Client: The target is a cold-shock protein from Actinomadura, possibly a single domain of it: MPAGKVLRFDGIKGRGLITPEEGGAAITVHANDLQGDKYMFRPGAAVSYDIEHGDHGSKAVNVRLLDGDSPAILYALPGEMRDEESTSGDVLSMDEFIQEVTELIIRSMSTLSAEQIMELRTHLARFARSHKWIQE

The starting minibinder is: SDEGAEGLLELIPLLARTFEEAEREVGFDDDDREFRRFARLMFMSALAELIRMIQEGSSPEEIAEFLREWREAFREFLQ

A model of the two together, with the target as the first chain:
């Protein structure tokens, strides 16, 4: 049975993303396919699910929490009354984005030259800035 | 070697173009912070999968099918 972690869930629009444990792109999930209280499906929560395939792509169904307990994500995050509606953390700093990109490249492409890595990071940083994924 | 690097250098622009086309079809609101966060997460997860597929020697047909499915999921999610 596939397992993964909740990447993010938007309680207002009733949809979210799961990072599959076995790899692959994030898979979508809708609130109607959650088993349990949707407010328990917070970032980092371990879940199991089934994959429903269709002409419009794949989605997670029968999604349920593993362990029944909230994982370490329920540590009162430093934001105290923070949730996904908080304005802080909506975008990445440039440093956070570069860290994510660099980790992806290093894990995946050991044969790239330093010049190729810098070219990829420059292109991705410009793309991220143009789509307002990073704060200036 | 250079095969993985050349594949990635070609696929990042393709993924970026696919993303921008889907964004225009959805008509996203620049002020929607959750849209931007989900869009970034979907883009980065797709990039990670493309890199893995290149490393595993996935065929052009498998990569095209992945991008088609990702584009449909992206559109449906962001509508």
């Amino acid at each position: 049975m596939p397992a993964g972690k909740v990447l993010r869930f938007d309680g207002i629009k009733g949809r979210g993303l799961i990072t599959p444990e076995e790899g692959g792109a994030a898979i979508t999930v809708h609130a109607n396919d959650l088993q349990g209280d949707k407010y328990m499906f917070r970032p980092g929560a371990a879940v199991s699910y089934d994959i429903e395939h269709g002409d419009h792509g794949s989605k997670a169904v029968n999604v349920r929490l593993l362990d029944g307990d909230s994982p370490a994500i329920l540590y009162a995050l430093p934001g105290e009354m923070r949730d996904e509606e908080s304005t802080s953390g909506d975008v990445l700093s440039m440093d956070e984005f570069i860290q994510e990109v660099t980790e992806l490249i290093i894990r995946s492409m050991s044969t790239l030259s330093a010049e190729q890595i810098m070219e990829l990071r420059t292109h991705l940083a410009r793309f991220a800035r143009s789509h307002k994924w990073i704060q200036e | 070697s250079d095969e993985g690097a050349e594949g990635l250098l070609e696929l990042i622009p393709l993924l970026a173009r696919t993303f921008e086309e889907a964004e225009r079809e959805v008509g996203f609101d620049d002020d929607d912070r959750e849209f931007r966060r989900f869009a970034r997460l979907m883009f980065m997860s797709a990039l990670a999968e493309l890199i893995r597929m290149i490393q595993e020697g996935s065929s052009p047909e498998e990569i095209a099918e992945f991008l088609r499915e990702w584009r449909e999921a992206f559109r449906e999610f962001l509508q």

Consultant: Every structure and binding outcome here is computed, and none comes from measurement.

Client: What happens with methionine in place of the binder's Ala16 and proline in place of its Arg33?

Consultant: Ala16, in helix 1, touches target Phe127, and Arg33, in helix 2, forms a salt bridge with target Asp90. The pair is predicted to weaken binding. Methionine extends to target His123 and Leu124, but proline cannot keep the salt bridge, and the binder's Asp32 loses its own with target Lys13. Those losses may outweigh the added contact, though neither mutation is tested alone.

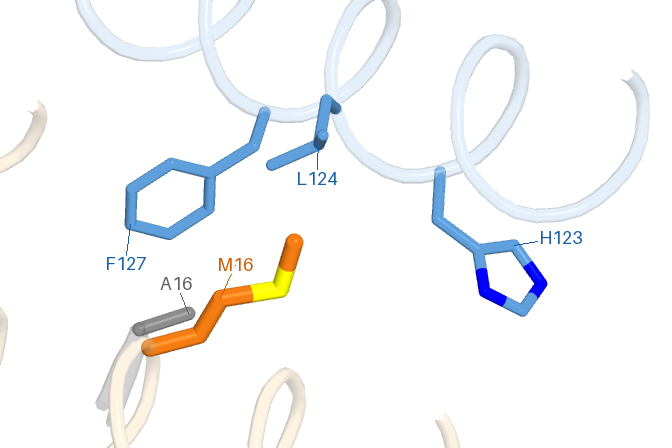
Methionine in place of Ala16 beside target His123, Leu124 and Phe127, with the old side chain gray, the new one orange and target residues blue. Throughout, dashed lines are the polar contacts of just the one model drawn; a bond that most other predictions lack is treated as absent in the text.

Client: And leucine in place of Met42?

Consultant: Met42, in helix 2, rests against target Leu17. Predicted affinity falls. Leucine keeps that contact, but the binder's Arg37 loses a hydrogen bond to the backbone of target Gly89. Perhaps the branched side chain fits less easily than flexible methionine.

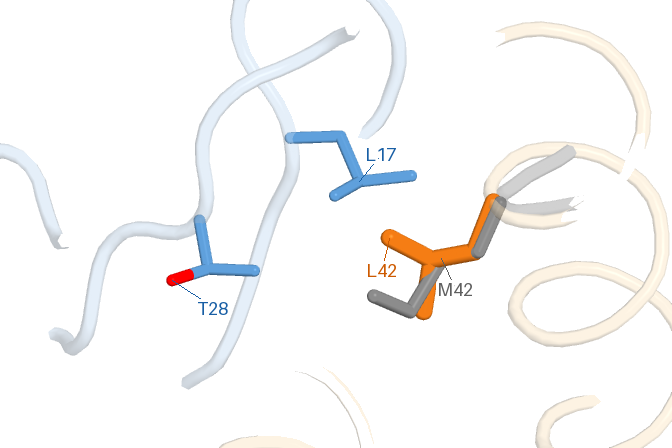
Leucine in place of Met42, with target Leu17 and Thr28.

Client: How about leucine in place of Glu69?

Consultant: Glu69, in helix 3, only grazes target Gly57. This candidate ranks far lower, and its position on the target cannot be modelled reliably. So faint an original contact does not explain the drop.

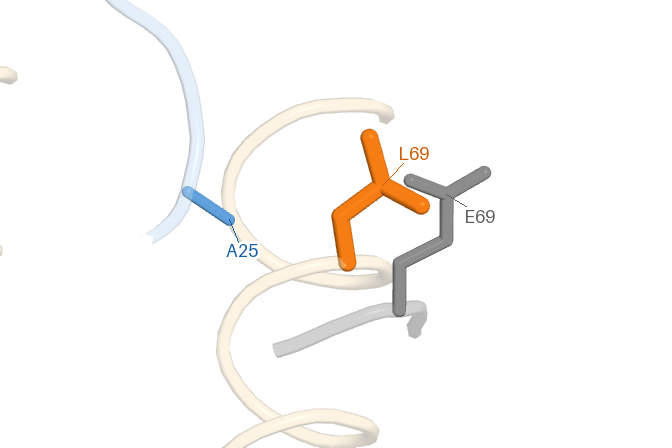
Leucine in place of Glu69, with target Ala25.

Client: What about glycine in place of Arg52, with tyrosine in place of Glu72?

Consultant: Arg52, in helix 2, brushes target Gly24, while Glu72, in helix 3, lies against target His56. Together they are expected to reduce affinity. Tyrosine touches target His56 and Gly57, glycine makes no lasting contact, and the salt bridge to target Lys13 disappears. Glycine tends to destabilize helices, which could contribute.

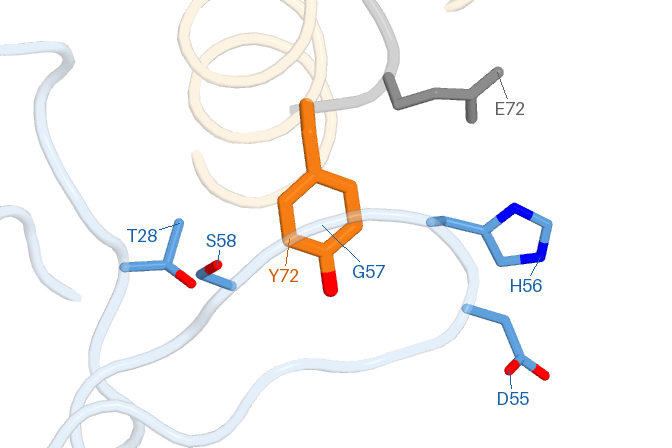
Tyrosine in place of Glu72, with target Thr28, Asp55, His56, Gly57 and Ser58.

Client: Suppose leucine in place of Met42 comes with glutamate in place of Gln55?

Consultant: Met42 touches target Leu17, and Gln55, in helix 2, hydrogen-bonds to the backbone of target Ser108. This is predicted to impair binding severely, leaving no dependable arrangement of the complex. Leu42 alone costs less, so glutamate probably adds harm. Unlike glutamine, its charged side chain cannot donate a hydrogen bond to a backbone carbonyl.

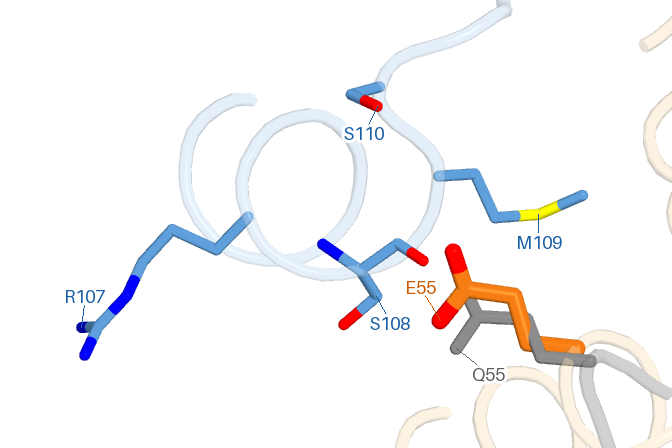
Glutamate in place of Gln55, with target Arg107, Ser108, Met109 and Ser110.

Client: What of tryptophan in place of Glu49 and proline in place of Glu76?

Consultant: Glu49, in helix 2, meets target Gly24 and Ala25, hydrogen-bonding to the Gly24 backbone. Glu76, in helix 3, touches target His56. The candidate ranks lower, and the binder shifts. Tryptophan now meets target Met40, Leu65 and Pro71, proline meets target Leu77, and the salt bridges to target Arg8 and Lys13 are lost. The bulky ring may not fit the original site, or proline may distort its helix.

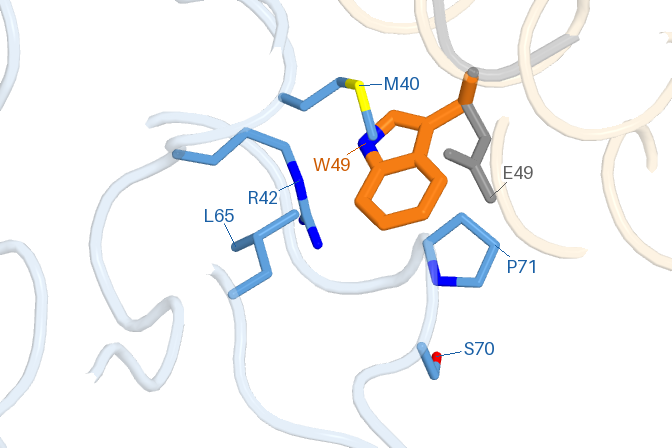
Tryptophan in place of Glu49, with the old binder laid onto the new pose, near target Met40, Arg42, Leu65, Ser70 and Pro71.

Client: And phenylalanine in place of Leu9?

Consultant: Leu9, in helix 1, contacts target Leu120. Predicted affinity stays about level, so the starting design remains the parent. The ring adds contact with target Gln116 and Glu119, but lying against these polar residues apparently brings little here.

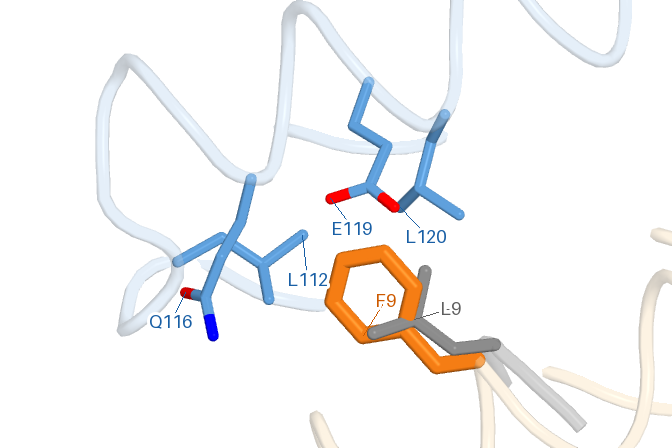
Phenylalanine in place of Leu9, with target Leu112, Gln116, Glu119 and Leu120.

Client: How does isoleucine in place of Phe77 fare, alongside threonine in place of Leu78?

Consultant: Both sit in helix 3. Phe77 lies across target Arg15, Gly16, Leu17 and Thr28, and its backbone hydrogen-bonds to Arg15, which Leu78 just skims. Predicted affinity falls sharply, and no trustworthy binding position emerges. A flat ring plausibly covers these strands better than isoleucine, though threonine may share the blame.

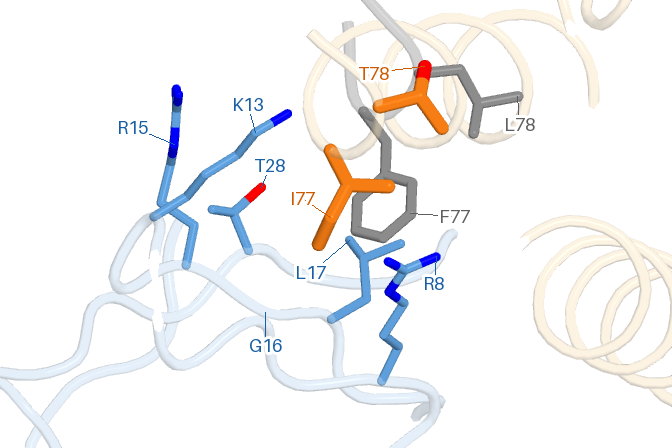
Isoleucine in place of Phe77 and threonine in place of Leu78, with target Arg8, Lys13, Arg15, Gly16, Leu17 and Thr28.

Client: What does glutamate in place of Ala16 do?

Consultant: The alanine touches target Phe127. The mutation is expected to leave affinity essentially unchanged and is not kept. Glutamate retains that contact and hydrogen-bonds to target His123. The position evidently has room, but the new bond may only offset the cost of partly burying a charge.

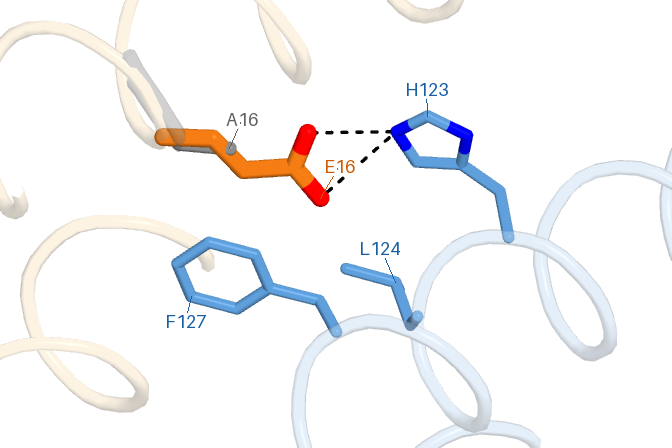
Glutamate in place of Ala16, with target His123, Leu124 and Phe127.

Client: And isoleucine in place of Glu23, with methionine in place of Phe77?

Consultant: Glu23, in helix 1, hydrogen-bonds to target His131, and Phe77 covers the strand patch around target Leu17. These are predicted to weaken binding greatly, with the binder's placement left uncertain. Isoleucine cannot make that hydrogen bond, and methionine lacks the ring. Both candidates without Phe77 suggest the ring matters, although each carries a second mutation.

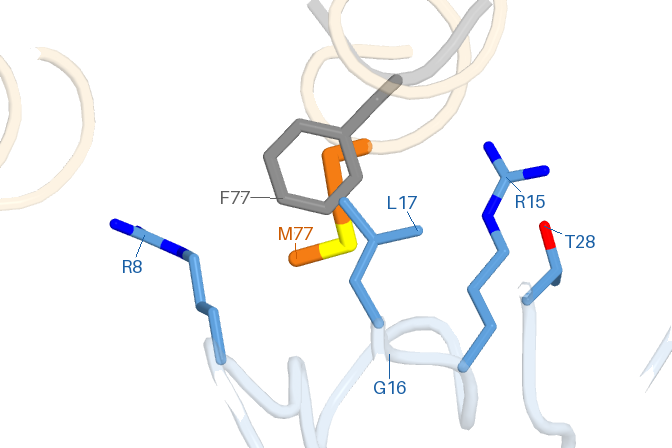
Methionine in place of Phe77, with target Arg8, Arg15, Gly16, Leu17 and Thr28.

Client: What about leucine in place of Glu49 and alanine in place of Glu72?

Consultant: Glu49 hydrogen-bonds to the backbone of target Gly24, and Glu72 touches target His56. The candidate ranks much lower and yields no credible model of the complex. Leucine, like tryptophan earlier, cannot reproduce glutamate's chemistry beside this loop, and alanine has little reach. Either could be responsible.

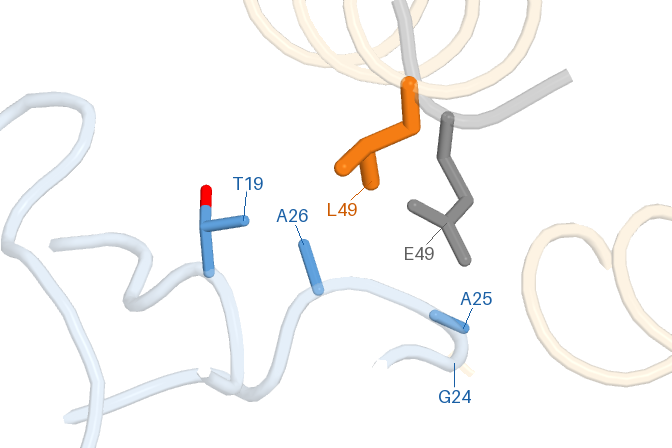
Leucine in place of Glu49, with target Thr19, Gly24, Ala25 and Ala26.

Client: How about threonine in place of Ala39?

Consultant: Ala39, in helix 2, makes only glancing contact with target Trp133. The mutation is predicted to strengthen binding, and this candidate becomes the parent. Threonine's contact is just as faint. Elsewhere, the binder's Glu69 hydrogen-bonds to target Ser58 and its Leu78 backbone to target Arg15, while its Ile51 leaves target Met109. A small repositioning may be involved, since the local contact does not explain the gain.

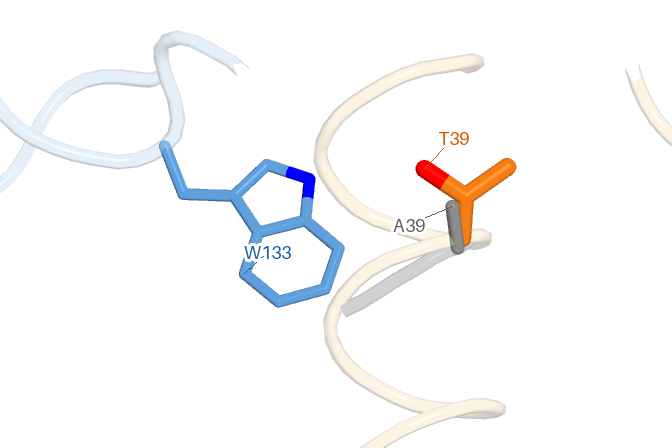
Threonine in place of Ala39, with target Trp133.

Client: And tyrosine in place of Arg52, with leucine in place of Gln55?

Consultant: In the new parent, neither residue touches the target consistently. The pair is expected to reduce affinity drastically, and the binder can no longer be placed with confidence. Lost contacts cannot account for that. This end of helix 2 may prefer polar side chains to hydrophobic ones.

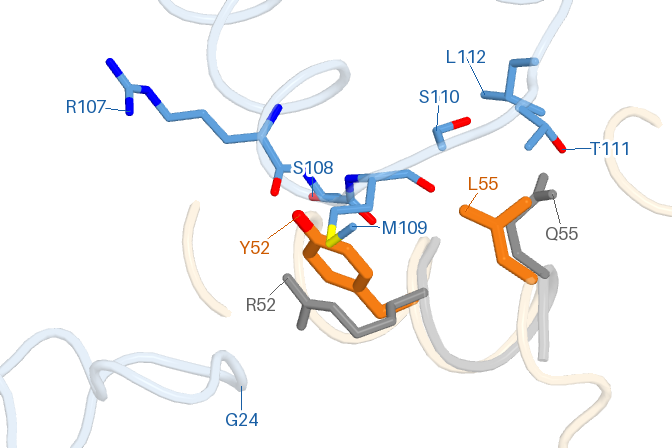
Tyrosine in place of Arg52 and leucine in place of Gln55, laid onto the parent's pose, with target Gly24 and Arg107 through Leu112.

Client: What happens with phenylalanine in place of Ala16 and leucine in place of Ile51?

Consultant: Ala16 touches target Phe127, and Ile51, in helix 2, touches target Ser108. Predicted affinity rises, and both mutations pass into the parent. Phenylalanine meets target His123, Leu124 and Phe127, while leucine meets target Ile105, Ser108 and Met109. The binder's Gln55 also gains hydrogen bonds to target Ser110, though its Leu9 slips off target Leu120. Fuller coverage of these largely hydrophobic helices probably helps. The credit cannot be divided, and methionine at position 16 reaches the same residues in a candidate that ranks lower.

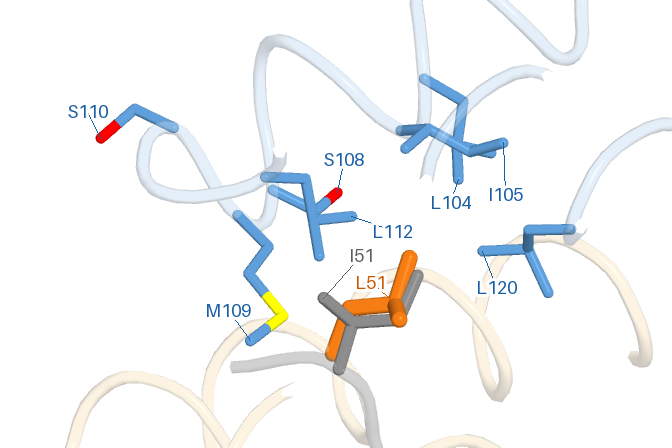
Leucine in place of Ile51, with target Leu104, Ile105, Ser108, Met109, Ser110, Leu112 and Leu120.

Client: What about phenylalanine in place of Leu9, together with aspartate in place of Glu20?

Consultant: Leu9 now only skims target Glu119. Glu20, also in helix 1, touches target Phe127 and His131 and hydrogen-bonds to the histidine. The combination is predicted to improve binding and becomes the parent. The ring spans target Gln116, Glu119, Leu120 and His123, while the shorter aspartate keeps the hydrogen bond. Phe9 makes little difference in the starting design, so it may help only now that leucine has lost its hold, or the gain may come from aspartate.

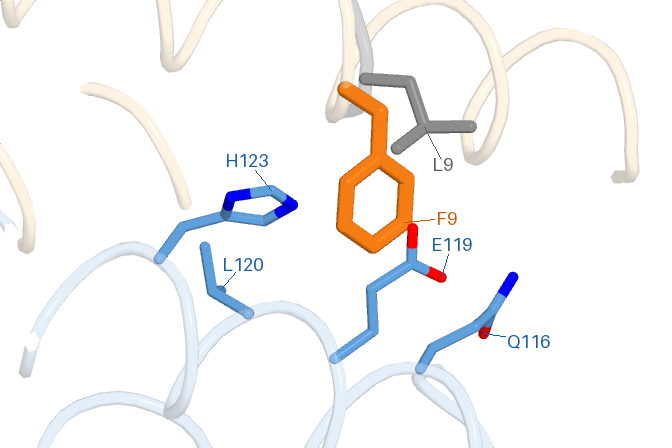
Phenylalanine in place of Leu9, with target Gln116, Glu119, Leu120 and His123.

Client: And valine in place of Ile12?

Consultant: Ile12, in helix 1, sits against target Leu120. The candidate ranks about the same, so the parent stays. Valine keeps the contact, suggesting that isoleucine's extra carbon matters little.

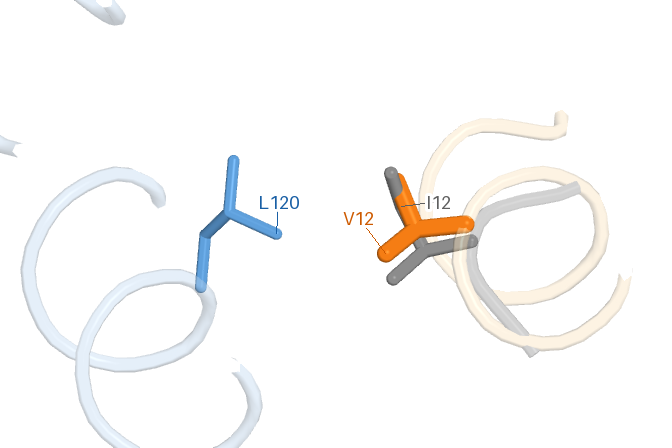
Valine in place of Ile12, with target Leu120.

Client: Which design is best overall?

Consultant: The current parent, which carries Phe9, Phe16, Asp20, Thr39 and Leu51. It ranks far higher than the start, and its interface is predicted with confidence. Its sequence is: SDEGAEGLFELIPLLFRTFDEAEREVGFDDDDREFRRFTRLMFMSALAELLRMIQEGSSPEEIAEFLREWREAFREFLQ

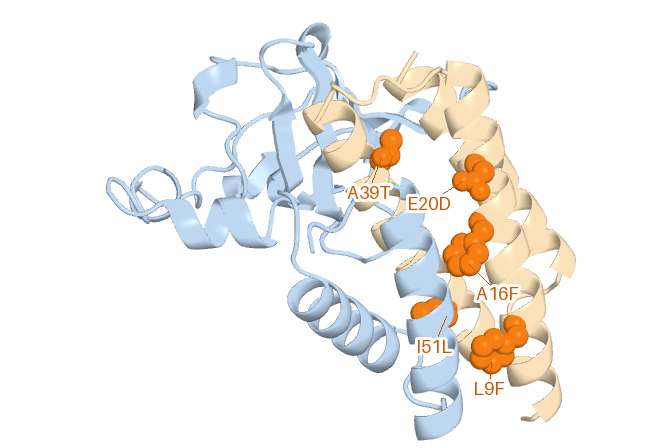
The final complex, with the target pale blue, the binder pale orange and side chains that differ from the start as orange spheres.

Client: What does this target want from a binder?

Consultant: The predictions favor hydrophobic cover over two surfaces. Against the target's helices, the binder sets aromatic rings at positions 9, 16, 19 and 43, with nonpolar side chains at 12, 44, 47 and 51. Against its strands, the binder uses Phe38, Leu41, Met42 and Phe77, with methionine preferred to leucine at 42. Threonine is favored over alanine at 39, for unclear reasons.

Polar contacts surround these patches. The binder's Asp20 and Glu23 hydrogen-bond to target His131, and its Gln55 to target Ser110 and Thr111. Its Asp30, Asp32, Glu34, Arg37 and Arg40 pair with target Lys132, Lys13, Arg8, Asp90 and Glu100, respectively. Many of these positions are never varied, so their roles rest on modelled contacts alone.

The predictions argue against removing the ring at binder position 77, putting proline or glycine into the helices, and making positions 23, 49, 52, 55 or 69 hydrophobic. Of those warnings, only the one for position 69 rests on a single mutation. Extra contact alone does not ensure higher predicted affinity, so the safer course is to fill out the hydrophobic patches while keeping their polar rim.